# A minibinder against a Bacteriovoracales pyrophosphokinase

The starting design is a 69-residue helical minibinder that sits against 2-amino-4-hydroxy-6-hydroxymethyldihydropteridine pyrophosphokinase from Bacteriovoracales. All structures and binding effects described here are computed, not measured.

Target sequence: MKIIFSLGSNLDNKTEMLLIASKEIELALEGKAYSSRIFESPPYGPQDQPNFYNIVLELETTQEIGPEGILHIAKKIEEKLGRKHRYHWGPREIDIDIIFIDKLNYHSESLTIPHKEFRKRSFVLEPLKDLPSYNEYKSYYKIIDLEHNDATPLE

Starting binder: MTLPPLIARMLRIAIDAGGEEARKKAKGFRKRFKTANEEQLKQIIREIIEEFRQYYSEEALKIMYDALQ

Folding the sequences together gives this model.
Amino acid sequence: MKIIFSLGSNLDNKTEMLLIASKEIELALEGKAYSSRIFESPPYGPQDQPNFYNIVLELETTQEIGPEGILHIAKKIEEKLGRKHRYHWGPREIDIDIIFIDKLNYHSESLTIPHKEFRKRSFVLEPLKDLPSYNEYKSYYKIIDLEHNDATPLE
Amino acid sequence: MTLPPLIARMLRIAIDAGGEEARKKAKGFRKRFKTANEEQLKQIIREIIEEFRQYYSEEALKIMYDALQ
């Protein structure tokens, strides 16, 4: 099964946080991830925060797990990593969002797949283009570029 | 994780922590990995660890060493 994650951080050690979170996802799902480049974008909402670094991951796993189980893992990793950094710089976190699970359409009170905001987020759409399966997802979900793109690659 | 994104991340961690001095040293590594095969990429990772070790947590170093296998 193929799972697409979006990861974001604006902590002082945000690049290291993205690396650690990516590894935690691979371990928890017993899979291999292909990672996008890092993209930098302005903070969403209050502008007095640091810029965000964002990546997307394409994870392949043979583990038998449903959408709610994947959400539970993502939340546990956010909790583990976010708790260590909250006391240093106030409420800072690693954000882990599930964008796609294969080509599933799924809806519950806690989870919508595809992610309900993904079409509006440059920091998802731009890194997504780096993934091996991008053309497949672009065609299937009819992904259209945003008119105004504020996510730029650091590479 | 595949090795080119890992290298890019290692260099970014070093640049963010080490400033202009680290950025200058990172330029040489960035040129090298564009045409490198897998064995050469692993050698580049070893050299980056040696050059920039002070900027990496133990958790990050473990991930980097695991990638060398």

The binder's helix 1 lies across the target helix bearing Thr15 and Leu19 and reaches the neighbouring strands. Helix 4 meets target Glu16, Leu19, Ile20 and Lys23. Each variant is compared with its parent sequence, the best design up to that point.

## Helix 4 and the scaffold behind it

Glu59→Arg replaces a binder glutamate that rests on target Ile20 and forms a salt bridge with Lys84. With arginine installed, the binder is predicted to be inferior. No reliable pose emerges, but a positive charge beside that lysine is plausibly unwelcome.

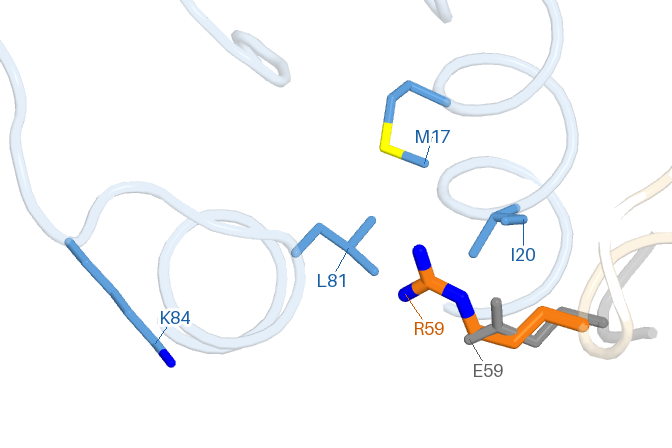
Glu59→Arg, with the old side chain gray, the new one orange, and target Met17, Ile20, Leu81 and Lys84 blue. Throughout, dashed lines are the polar contacts of just the one model drawn; the text goes by what most predictions agree on, which may be fewer bonds.

Phe33→Leu alters a helix 2 residue with no consistent target contact. The replacement weakens predicted affinity. The complex is too uncertain to inspect, though the ring may support the binder's own fold.

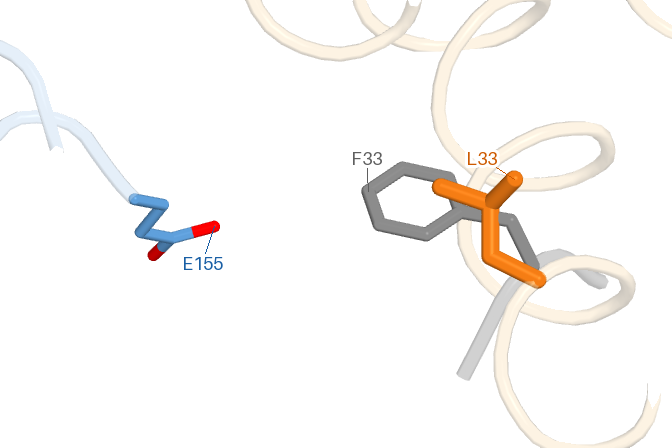
Phe33→Leu, shown with target Glu155.

Ile63→Trp enlarges the helix 4 side chain lying against target Leu19, Ile20 and Lys23. For this binder, it greatly hinders modelled binding. Tryptophan cannot be placed with confidence, and is probably too bulky for the space between the helices.

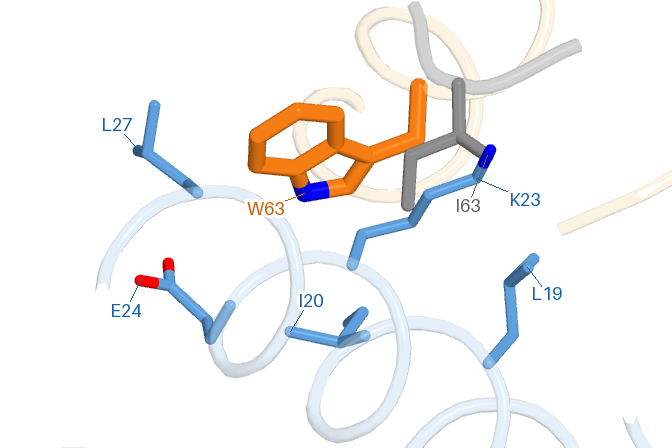
Ile63→Trp beside target Leu19, Ile20 and Lys23.

## Helix 1 and the flanking loops

Arg12→Ser shortens a helix 1 residue that touches target Thr15, Ile38, Tyr53 and Leu154. With serine there, we expect a poorer binder. Its docking is uncertain, but serine may offer too little carbon to cover this patch.

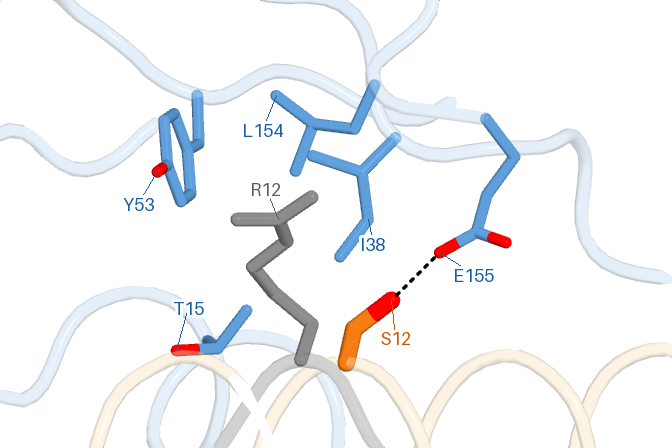
Arg12→Ser with target Thr15, Ile38, Tyr53 and Leu154.

Ser57→Asn changes a binder loop residue whose backbone and side chain both hydrogen-bond to target Glu16. Computed affinity falls. Without a trustworthy pose, I can only suggest that the longer amide fits this carboxylate less neatly than a hydroxyl does.

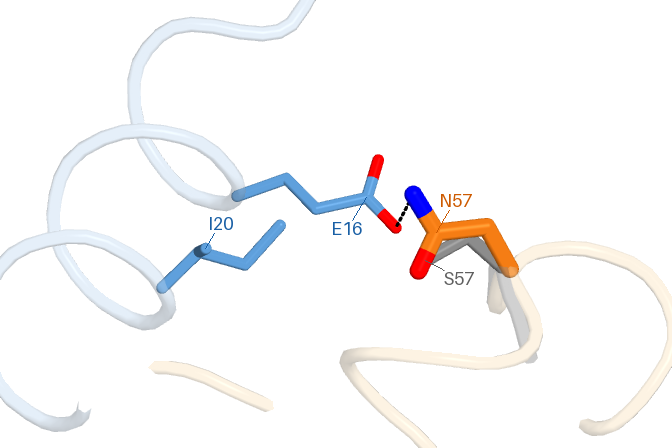
Ser57→Asn near target Glu16 and Ile20.

Met1→Gly removes the binder's first side chain, which leans on target Leu19 and Ser35 while its backbone hydrogen-bonds to Glu26. In the prediction, this is roughly binding-neutral. Glycine only grazes target Tyr34, and binder Asp16 loses its hydrogen bond to target Thr15. The contacts do not explain why these losses cost so little.

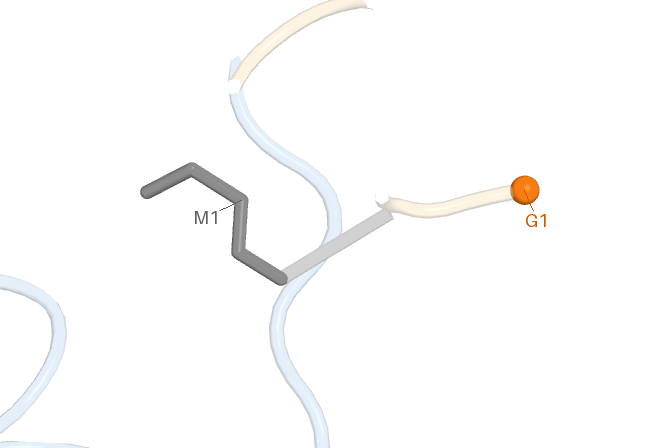
Met1→Gly, with the old binder laid onto the new pose and no target residue close enough to draw.

Arg12→Thr puts a short, branched residue where arginine spans target Thr15, Ile38, Tyr53 and Leu154. The result is predicted to be an equivalent binder, so the starting design remains the parent sequence. Threonine keeps only the Thr15 contact, and its methyl group may supply packing that serine lacks.

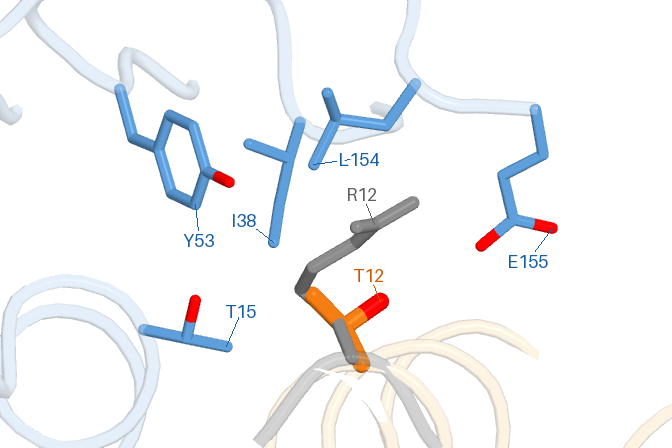
Arg12→Thr with target Thr15, Ile38, Tyr53 and Leu154.

Pro5→Asp comes early in helix 1, where proline just brushes target Ser35. It improves predicted affinity and enters the parent sequence. Aspartate hydrogen-bonds to the Ser35 backbone, which probably fastens this end of the helix to the strand, although binder Arg12 loses contact with target Tyr53.

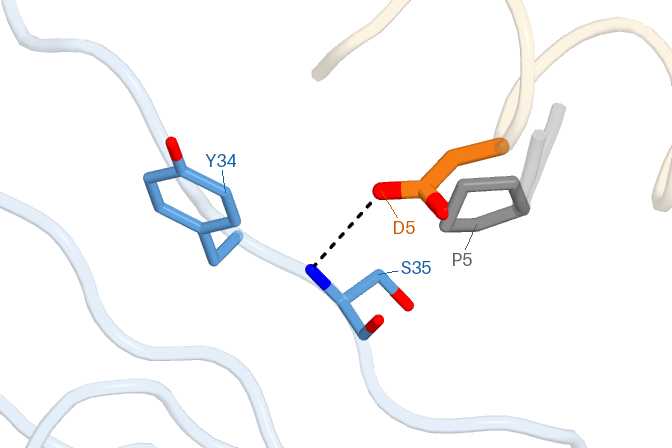
Pro5→Asp beside target Tyr34 and Ser35.

## Around target Leu19 and Ile20

Met64→Leu changes a helix 4 residue that only skims target Leu19. For this binder, it severely hinders computed binding. Leucine makes no lasting target contact, and hydrogen bonds disappear between binder Asp16 and target Tyr53, and between the binder's Ser57 backbone and target Glu16. Such distant losses suggest that methionine helps position the binder's helices.

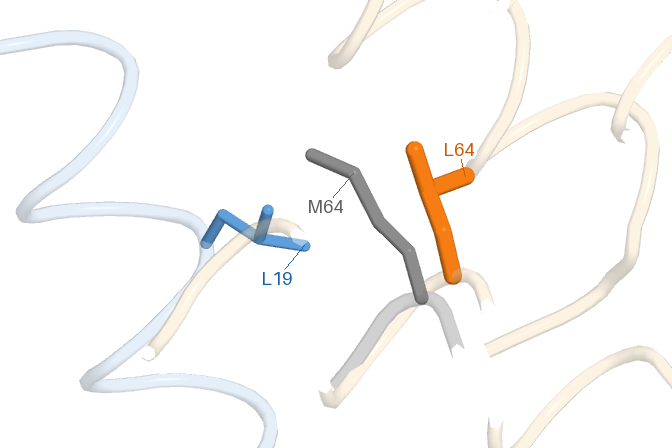
Met64→Leu near target Leu19.

Met1→Asn replaces a residue that, in this parent sequence, touches target Leu19 and hydrogen-bonds through its backbone to Glu26 and Ala33. With asparagine installed, the binder is predicted to be far inferior. Of those contacts only the Ala33 bond survives, while binder Arg12 regains target Tyr53. Since glycine is tolerated in the starting design, lost packing alone seems insufficient; a polar amide may carry its own cost here.

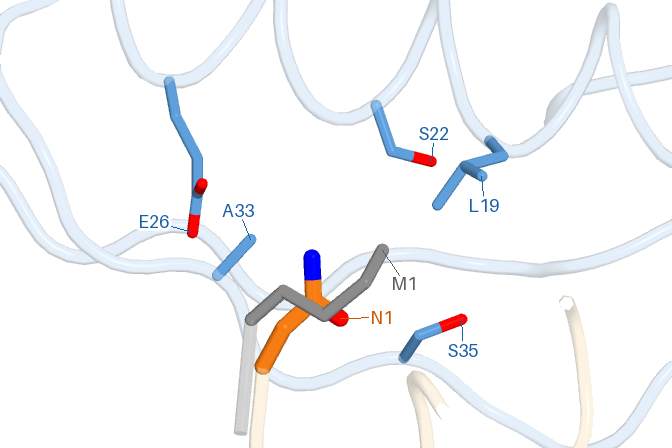
Met1→Asn with target Leu19, Glu26 and Ala33.

Glu59→Val removes a binder charge that now sits near the like-charged target Glu24, on a side chain touching Ile20. The replacement weakens modelled affinity. Valine still meets Ile20, so the contacts give no clear reason. Like arginine, it cannot pair with target Lys84, though that bridge is also absent from this parent's model.

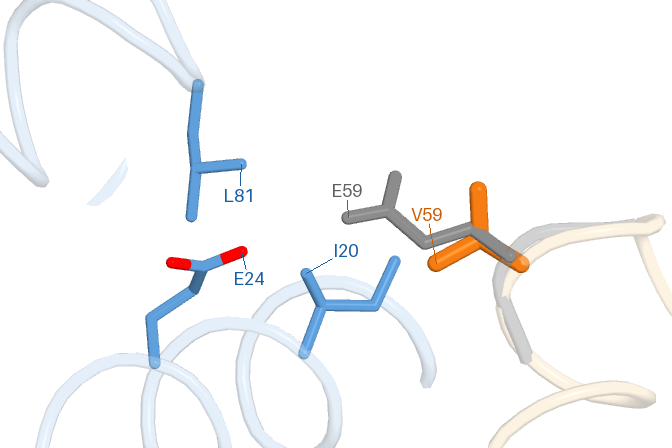
Glu59→Val beside target Ile20, Glu24 and Leu81.

Ile63→Phe introduces a ring where the binder's isoleucine meets target Leu19, Ile20 and Lys23. This is expected to hinder binding greatly. As with tryptophan, there is no dependable pose, suggesting that the site has little room for aromatics.

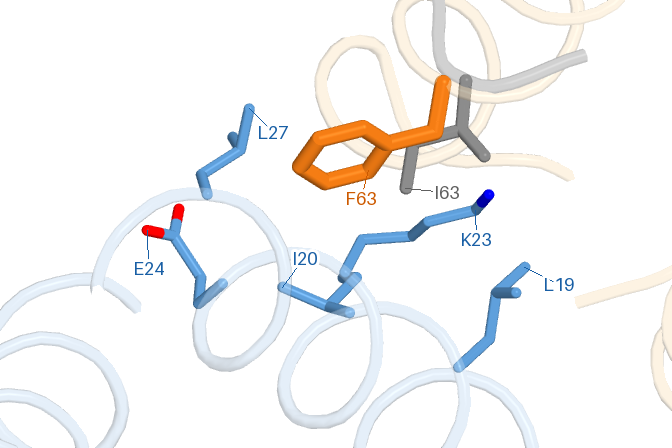
Ile63→Phe with target Leu19, Ile20 and Lys23.

## The middle of helix 1

Arg12→Gln replaces a binder arginine that currently contacts target Thr15 and Leu154 and forms a salt bridge with Glu155. With glutamine installed, the binder is predicted to be superior, and the replacement is kept alongside Asp5. Glutamine gives up the bridge but covers target Thr15, Ile38 and Leu154, while binder Asp5 settles against target Ser35. Taken with serine and threonine, this suggests that adequate packing matters more here than charge.

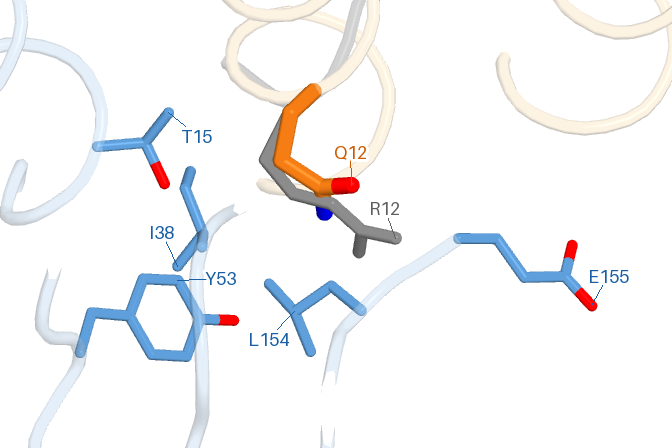
Arg12→Gln with target Thr15, Ile38, Leu154 and Glu155.

Arg9→Phe changes a binder residue that lies on target Leu19 and Ile38 and hydrogen-bonds to Ser35 and the Ser36 backbone. It improves predicted affinity by a wide margin and joins the parent sequence. The ring nestles among target Leu18, Leu19, Ile38 and Ile55. Burying this hydrophobic patch apparently outweighs losing both the hydrogen bonds and binder Arg30's salt bridge to target Glu155.

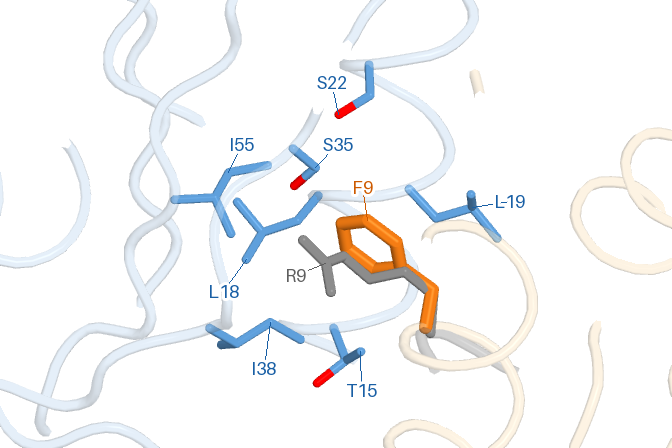
Arg9→Phe among target Leu18, Leu19, Ile38 and Ile55.

## The ends of the binder

Tyr65→Lys alters a helix 4 position with no persistent target contact. It is essentially binding-neutral in the model and is not carried forward. Lysine likewise stays off the target, which probably explains the tolerance, although binder Ser57 loses its backbone hydrogen bond to target Glu16.

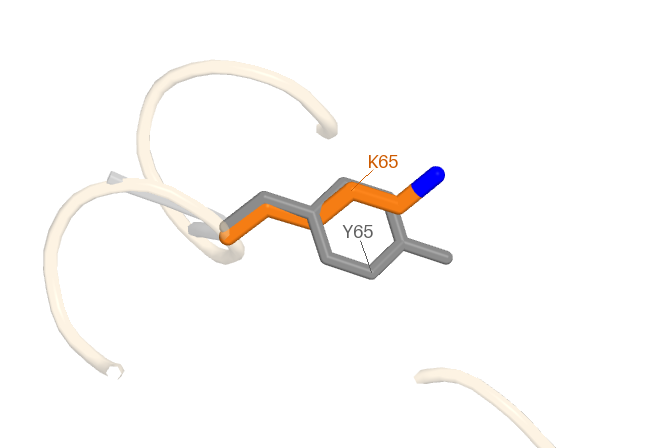
Tyr65→Lys, with no target residue near enough to draw.

Met1→Tyr returns to the binder's first residue, which touches target Leu19 and hydrogen-bonds through its backbone to Glu26. With tyrosine there, the prediction is for an inferior binder. The Glu26 bond remains, but the Leu19 contact goes, as does binder Ser57's backbone bond to target Glu16. A poorly fitting side chain may cost more here than having none.

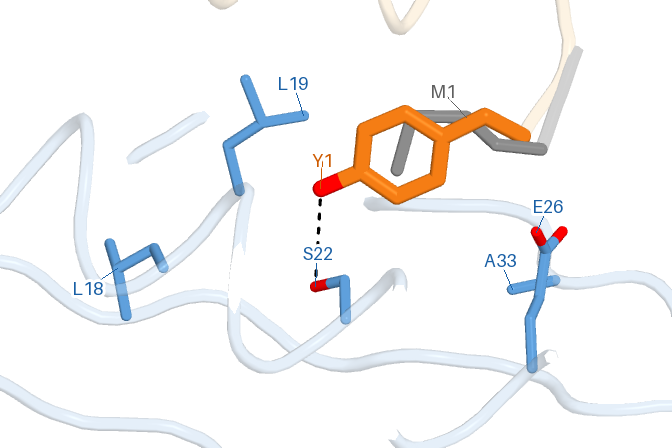
Met1→Tyr near target Leu19, Ser22 and Glu26.

## The interface as a whole

The best design combines Pro5→Asp, Arg9→Phe and Arg12→Gln. It is predicted to bind far better than the start, with a confidently modelled interface.

Final binder: MTLPDLIAFMLQIAIDAGGEEARKKAKGFRKRFKTANEEQLKQIIREIIEEFRQYYSEEALKIMYDALQ

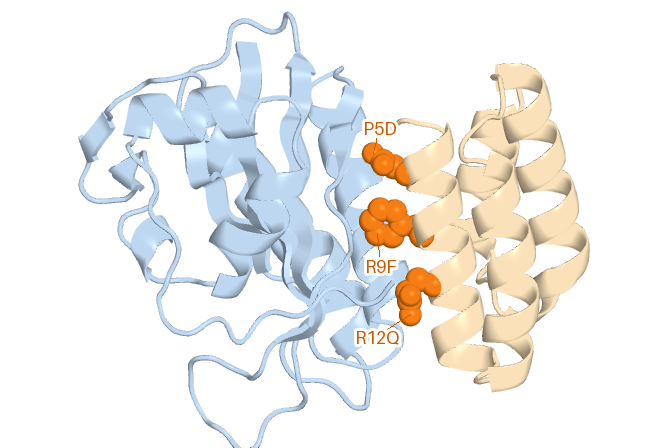
The final complex, with the target pale blue, the binder pale orange and the side chains that differ from the start as orange spheres.

On helix 1, the predictions favor phenylalanine at position 9 for the hydrophobic patch formed by target Leu18, Leu19, Ile38 and Ile55. They flank it with Asp5, bonded to the target's Ser35 backbone, and a neutral, medium-length Gln12. Binder Leu6, Ile13 and Asp16 complete this face but remain untested.

On the other side, they favor a compact Ile63 against the target helix, an acidic Glu59 within reach of target Lys84, and the small hydroxyl of Ser57 at target Glu16. Binder Phe33 and Met64 appear worth keeping despite little direct contact. The predictions argue against aromatics at binder position 63, arginine or valine at 59, asparagine at 57, serine at 12, and asparagine or tyrosine in place of Met1.